Target, a DinB family protein from Terriglobia: MRVTGVLVCALMACAARAQNPLVTTATQRYFNGVRRNLEASADAMPASKYGFRLTEGQMTFAEWLNHATQRNYSDCAVMKGESVPEAEKEAAKLKHKGEVSKALKESFAYCAEALQGMDDQKAISSPAMSNALLHVLVHNNEIYGNVVGYLRVCGFIPPSTARRGNQGKKD

Starting antibody Fv, with VH and VL each numbered sequentially: VH: EVKLVESGGGLVKPGGSLKLSCAASGFDFRRYEMSWVRQTADKRLEWVASIIRLRYAYYSGSVKGRFTISRDIARNILYLQMSSLRSEDTAMYYCARTDPETDGFDHWGQGTLVTVSS VL: DVVVTQTPLSLPVSLGDQASISCRSSEVYPSSEDADVIEWYLQKPGQSPKLLIYKRSNRAPGVPDRFSGSGSGTDFTLKISRVEAEDLGVYYCFDNEYGSPKFGGGTKLEIK

Co-folded model of the target and the binder:
């Protein structure tokens, strides 16, 4: 009775690949947070204020969200190994709450698919892959940081602040 | 209990100036967007100007460059400084508060009449 | 600038009639959420205007359910299912888009 060493090595390689993904688990958690914050920001700003600028030199509220939409598509297309969807270019032209908010939510759904197909090996497989993974988090949080100011000036409580108060009440 | 009371209206000659006031009470004045809306004798309503906080003011094209909206948070007073007045500026001027939940003018004053006539 | 057109300018009714008032905006609002800038006001004789409908279809506090707002694109409608004497006055639609909010010309609801 003989067992070949090739079979044992193949089984150990399969077991090693079943390791708990540390990088992509953390990425998914932060992605869900920034997605929730930006989507809730889009809902919280009234339609009448989507054209509001904090200063003459800054983008409108709509343009900030469109910028998030565009970079979601470009970053997450890299992660999926795809060409950038035409929705990326179309987002720059949107100005009203319903269309801007819908495009933003669709771009986050596109990124959610990209992250579902991600593992730790793929995440570090090239500079382009690692850059896209980090940039989608950093850029969306940068946009949320700007949008917080827009919400507060217009008299609204930012989503992350509202959840901290609600979390205390629930507990 | 929300109360808005306009004052400062009157008769003024074309090219003249006038400053309207709106005394606000019964709410946290600094938190609310405030607006001026005018009504001409034919009952048409025209939005004139709005201010968010202290410095985010915007104006209708018909008054831009001639009117300035401002507010005194300490005294709970909204102002409209009108300059280079014209006969078409003759109207009842209302002060209005925007409710952030409805995004509508949920309270209006009773108005102050401005008449621009030779 | 946004242009807002109301029709009719005058709407004579009998009490108990259904009434319908049209508002057209030069700005296109493809979805109902885009159109959340559309509001309706009622001015009764001798009074200041009062908020009736906000965000296109929501009744302001205290407004009876016989009032309803609807529409999208460029065309918006206020309906009164059964006109009562307290409903008489001038109705204004309002496009509350930032930077250039505009009232319609008004519709006078009156007894024929």
């Amino acid at each position: 009775m003989r067992v070949t060493g090739v079979l044992v090595c193949a089984l150990m390689a399969c077991a090693a690949r079943a390791q708990n993904p540390l990088v992509t688990t953390a990425t998914q958690r932060y992605f869900n947070g920034v997605r929730r914050n930006l989507e809730a920001s889009a809902d919280a700003m009234p339609a009448s204020k989507y054209g509001f600028r904090l200063t003459e030199g800054q983008m409108t509220f709509a343009e900030w969200l469109n910028h998030a939409t565009q970079r979601n598509y470009s970053d997450c297309a890299v992660m999926k190994g795809e060409s950038v969807p035409e929705a990326e270019k179309e987002a720059a032209k949107l100005k009203h709450k319903g269309e801007v908010s819908k495009a933003l939510k669709e771009s986050f759904a596109y990124c959610a698919e990209a992250l579902q197909g991600m593992d730790d090996q793929k995440a570090i497989s090239s500079p382009a892959m690692s850059n896209a993974l980090l940039h989608v988090l950093v850029h969306n949080n940068e946009i949320y940081g700007n949008v917080v100011g827009y919400l507060r000036v217009c008299g609204f409580i930012p989503p992350s602040t509202a959840r901290r108060g609600n979390q205390g009440k629930k507990d | 209990e929300v109360k808005l009371v306009e004052s400062g209206g009157g008769l003024v000659k074309p090219g003249g100036s006038l400053k309207l006031s709106c005394a606000a009470s019964g709410f946290d004045f600094r938190r609310y967007e405030m607006s001026w809306v005018r009504q001409t004798a034919d009952k048409r309503l025209e939005w004139v100007a709005s201010i968010i906080r202290l410095r985010y003011a915007y104006y209708s094209g018909s008054v831009k460059g001639r009117f300035t909206i401002s507010r005194d948070i300490a005294r709970n007073i909204l102002y409209l400084q009108m300059s280079s007045l014209r006969s078409e500026d003759t109207a009842m001027y209302y002060c209005a508060r925007t409710d952030p939940e409805t995004d509508g003018f949920d309270h209006w004053g009773q108005g102050t009449l401005v008449t621009v006539s030779s | 600038d946004v242009v807002v057109t109301q029709t009719p300018l005058s709407l004579p009714v009998s009490l108990g009639d259904q009434a319908s008032i049209s508002c057209r905006s030069s700005e296109v609002y493809p979805s109902s959420e885009d159109a959340d800038v559309i509001e309706w006001y009622l001015q009764k004789p001798g009074q200041s205007p009062k908020l009736l409908i906000y965000k296109r279809s929501n009744r302001a506090p205290g407004v009876p359910d016989r009032f309803s707002g609807s529409g999208s694109g460029t065309d918006f409608t206020l309906k009164i299912s059964r006109v009562e004497a307290e409903d008489l006055g001038v109705y204004y639609c309002f496009d509350n888009e930032y930077g250039s909010p505009k009232f319609g010309g008004g519709t006078k609801l009156e007894i024929k």

Every structure and binding outcome here comes from computational prediction, with nothing measured.

With VH E33K + Y58F, modeling suggests a large loss of affinity. VH E33 forms a salt bridge with target K49, which VH Y58 only grazes. The mutant has no reliable pose to inspect, but placing lysine opposite lysine is a likelier cause than removing a hydroxyl.

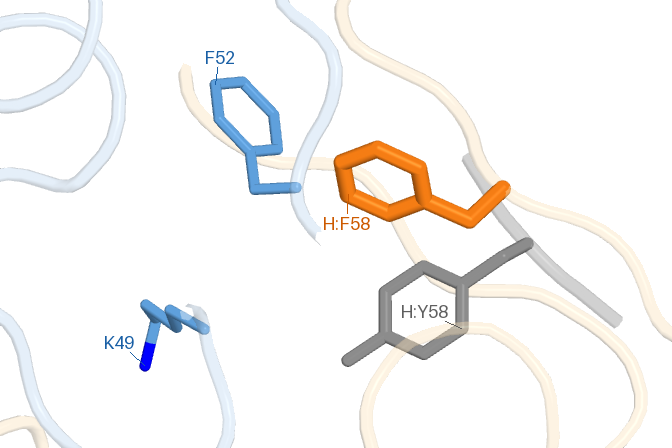
VH Y58F near target K49 and F52, with the old side chain gray, the new one orange and target residues blue. Throughout, dashed lines are the polar contacts of just the one model drawn; the text follows the consensus of the predictions, so the two can differ.

VH P100Y + VL Y98F is likely neutral for binding, so the starting design remains the parent. VH Y100 adds target G155 to the proline's contact with F156. VL F98 still lies against target K49, G51 and F52, though its backbone hydrogen bond to S48 becomes a simple contact. The VL Y98 hydroxyl appears dispensable.

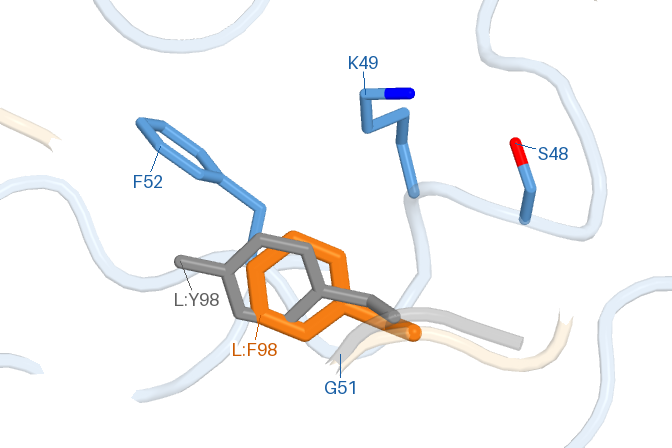
VL Y98F with target S48, K49, G51 and F52.

Carrying VH Y56V + VL E97L, the Fv is predicted to bind better and becomes the parent. Valine keeps the tyrosine's hydrophobic contacts with target F52 and V153 but no longer reaches L54. VL position 97 stays marginal, brushing target S48 and H96. Other contacts disappear, including a salt bridge from VL E33 to target K97, so the interface offers no clear explanation for the gain.

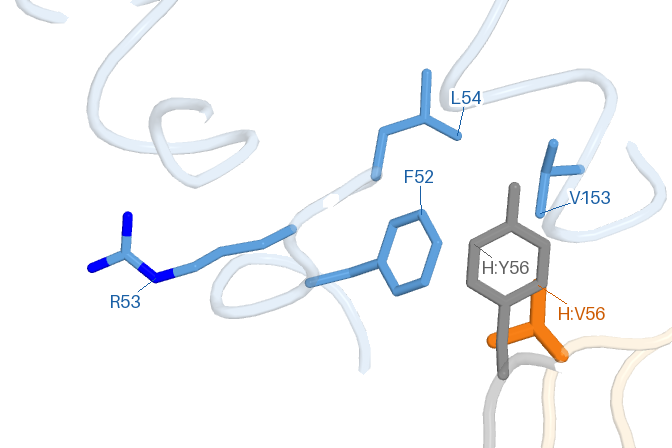
VH Y56V with target F52, R53, L54 and V153.

Modeling suggests that VH Y58I + VL E27R sharply reduces affinity. VL E27 has a salt bridge to target K95 and a hydrogen bond to H96, whereas arginine makes no lasting contact, plausibly because K95 repels it. VH I58 also loses the tyrosine's faint touch on target K49 and may share the blame.

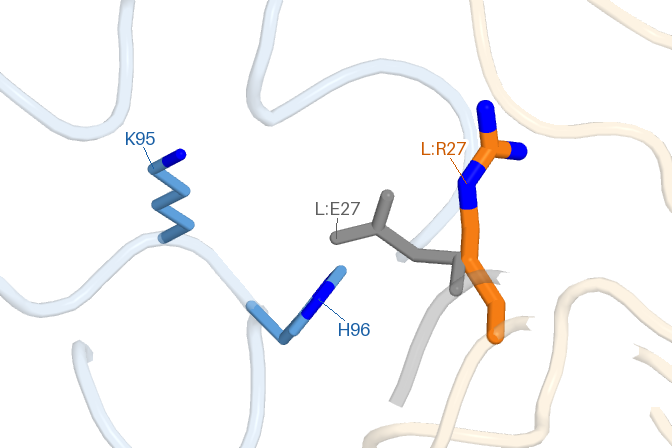
VL E27R with target K95 and H96.

VL D34F + N96D is likely very detrimental to binding. In the parent, VL D34 hydrogen-bonds to the backbone of target G98 and E99, and VL N96 rests against target S48. Phenylalanine's side chain cannot make those bonds, and the new aspartate adds a charge that may be awkward to bury. With no dependable pose for the mutant, both explanations are tentative.

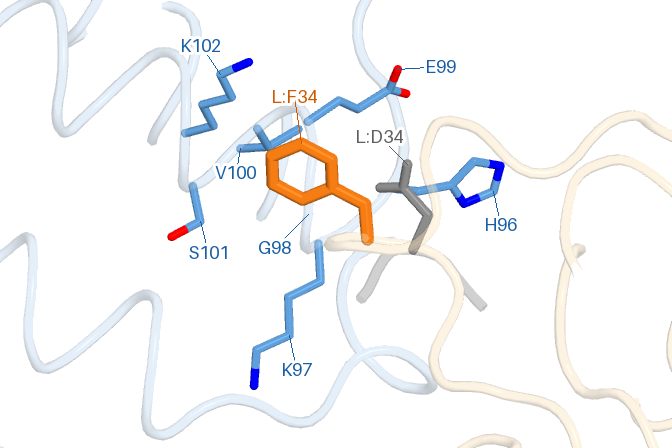
VL D34F laid onto the parent's pose, with target H96 through K102.

Carrying VH R53K + VL E27D, the Fv is expected to bind worse than the parent. Lysine contacts target V153 but gives up the arginine's contact with G155 and salt bridge to D171. VL D27 keeps the salt bridge to target K95 and the hydrogen bond to H96, but fits less closely against that histidine. Either shorter side chain could account for the drop.

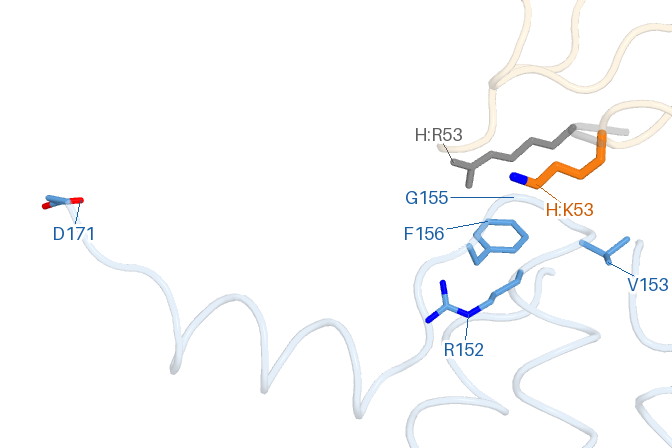
VH R53K with target R152, V153, G155, F156 and D171.

With VH V56H + P100K, modeling suggests a gain in affinity, and this mutant becomes the parent. Histidine keeps target F52 and V153, reaches L54 and hydrogen-bonds to its backbone. A ring with polar nitrogens seems well suited to a hydrophobic patch edged by exposed backbone. VH K100 also trades the proline's faint contact with target F156 for a hydrogen bond to the G155 backbone, so the credit cannot be divided.

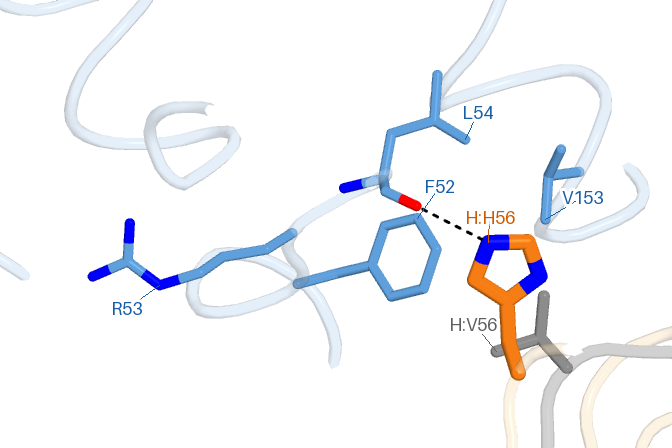
VH V56H with target F52, R53, L54 and V153.

VH I52L + R53I is likely neutral relative to the parent, which is kept. Leucine retains target F52 and V153 but loses K49. VH I53 drops the arginine's hydrogen bond to the target R152 backbone, yet bonds to V153 backbone to backbone and nestles against V153 and G155. A positive charge is apparently not required here.

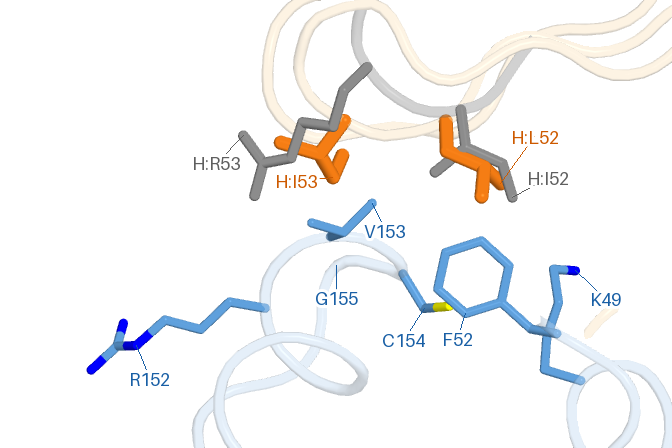
VH I52L + R53I with target K49, F52 and R152 through G155.

Carrying VL Y29P + Y98F, the Fv is predicted to bind far worse. VL F98 preserves the tyrosine's contacts, and the same mutation appeared in an earlier neutral mutant, so suspicion falls on the proline. VL P29 still touches target H96, but nearby VL E27 loses its hold on that histidine, suggesting that proline distorts CDR-L1.

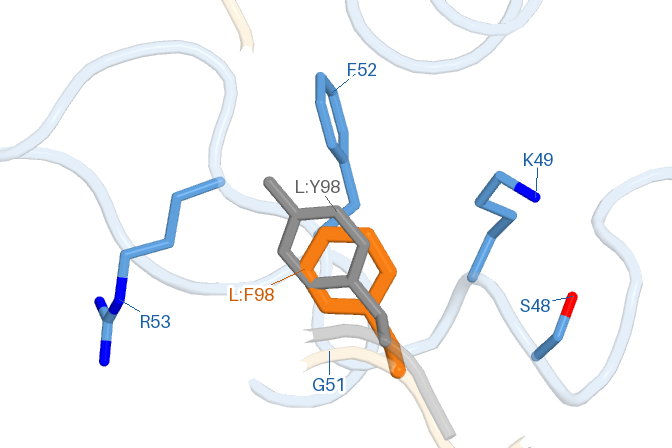
VL Y98F with target S48, K49, G51, F52 and R53.

Modeling suggests a steep fall in affinity with VL Y29V + Y98P. Valine no longer holds target H96. Proline, which lacks a backbone NH, loses the hydrogen bond to target S48 along with the ring's contacts to K49, G51 and F52. The salt bridge from VL E27 to target K95 goes too. Both aromatic rings may matter, though they are removed together here.

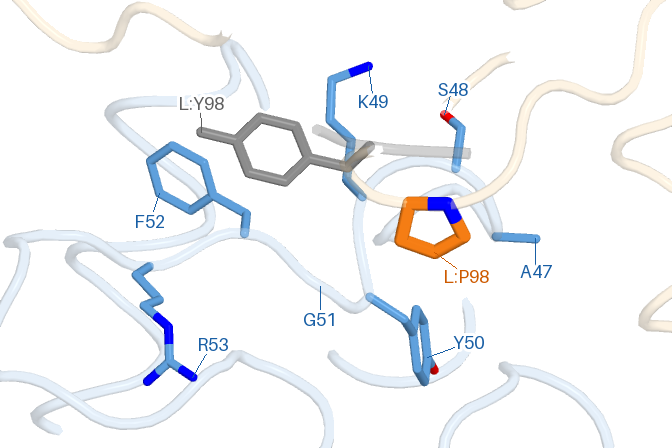
VL Y98P with target A47 through R53.

VH Y58L + K100W is likely detrimental to binding. Tryptophan only skims target F156 and forfeits the lysine's hydrogen bond to the G155 backbone, while leucine loses the light contact with target K49. The lost bond may matter, but every mutant replacing VH Y58 has scored below its parent, so that tyrosine could do more than its contacts show.

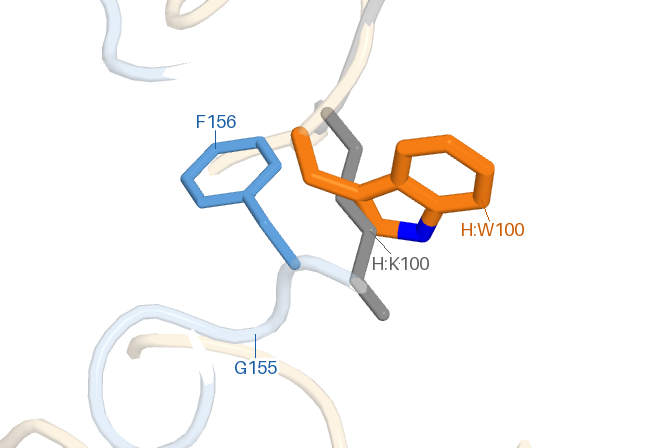
VH K100W with target G155 and F156.

Carrying VH I52G + VL V28D, the Fv is expected to bind worse than the parent. Glycine gives up the isoleucine's contacts with target K49, F52 and V153, and neighboring VH R53 lets go of target R152 and V153. VL position 28 only brushes target H96 either way, which points to the missing hydrophobic side chain as the likelier cause.

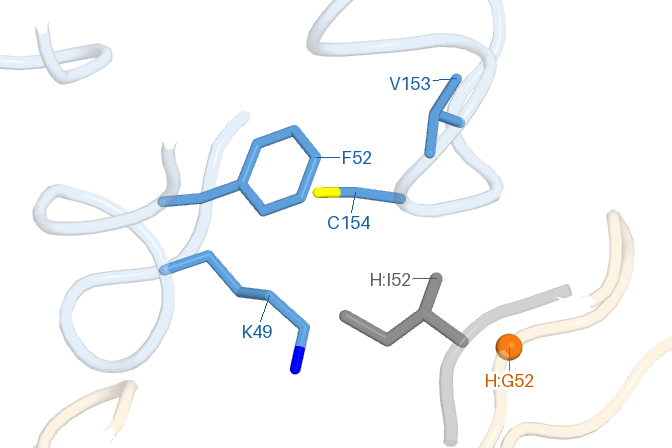
VH I52G with target K49, F52, V153 and C154.

With VL D34S + D36A, modeling suggests improved affinity, and the mutant becomes the parent. VL D34 sits close to the like charge of target E99. Serine instead hydrogen-bonds to E99 while keeping the bond to the target G98 backbone, and VL P30 and S31 now engage E99 as well. Relief of repulsion is a plausible reason, although VL D36A, marginal to target A47 before and after, may contribute.

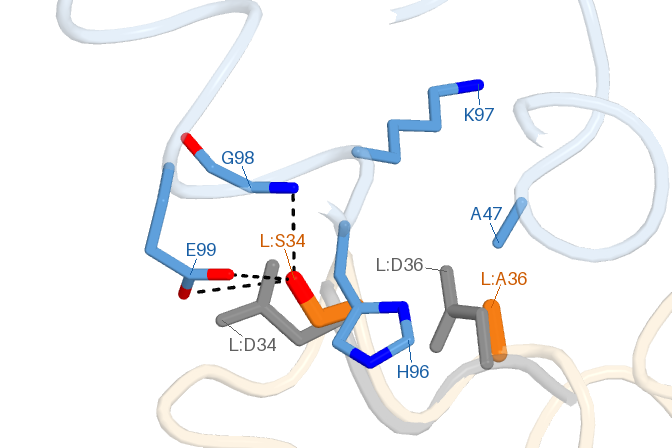
VL D34S + D36A with target A47 and H96 through E99.

VH I52F + VL E27L is likely very detrimental to binding. Phenylalanine keeps the isoleucine's contacts and adds target C154, whereas leucine loses the glutamate's salt bridge to target K95 and hydrogen bond to H96. As with VL E27R, losing the acid is the leading suspect, though crowding by the ring cannot be excluded.

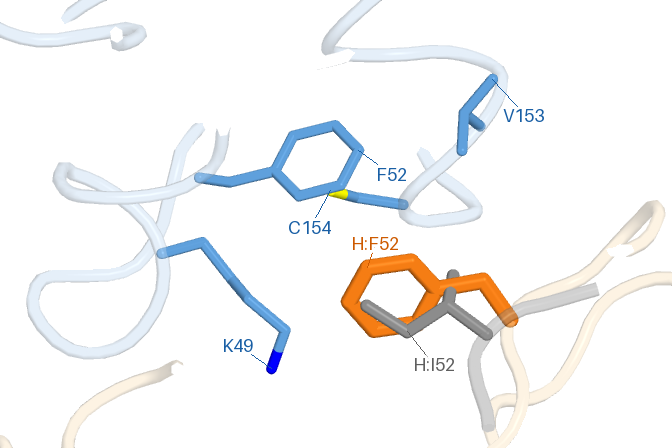
VH I52F with target K49, F52, V153 and C154.

The best design overall carries VH Y56H + P100K and VL D34S + D36A + E97L. It has a confidently modeled interface and is predicted to bind far better than the start.

Final sequence: VH: EVKLVESGGGLVKPGGSLKLSCAASGFDFRRYEMSWVRQTADKRLEWVASIIRLRHAYYSGSVKGRFTISRDIARNILYLQMSSLRSEDTAMYYCARTDKETDGFDHWGQGTLVTVSS VL: DVVVTQTPLSLPVSLGDQASISCRSSEVYPSSESAAVIEWYLQKPGQSPKLLIYKRSNRAPGVPDRFSGSGSGTDFTLKISRVEAEDLGVYYCFDNLYGSPKFGGGTKLEIK

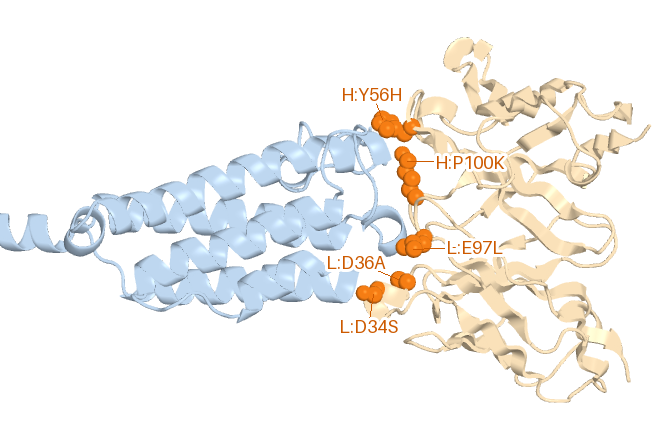
The final complex, with the target pale blue, the Fv pale orange and side chains that differ from the start as orange spheres.

For this target, the predictions favor acids opposite two lysines: VH E33 for target K49 and VL E27 for target K95 and H96. The hydrophobic patch of target F52, L54 and V153 suits a medium aliphatic side chain at VH 52 and histidine at VH 56, while VH 53 can take arginine or isoleucine. Around target S48 to F52, they favor an aromatic ring at VL 98, supported by VL V37, VL N96 and VH D103. Target H96 pairs well with VL Y29, and target E99 with small, neutral hydrogen-bond donors at VL 31 and 34.

Since the mutations all come in pairs, the warnings are inferences. Avoid reversing or removing those two acids, putting proline at VL 29 or 98, stripping VH 52 to glycine, adding bulk at VL 34 or charge at VL 96, and replacing VH Y58 without a separate check.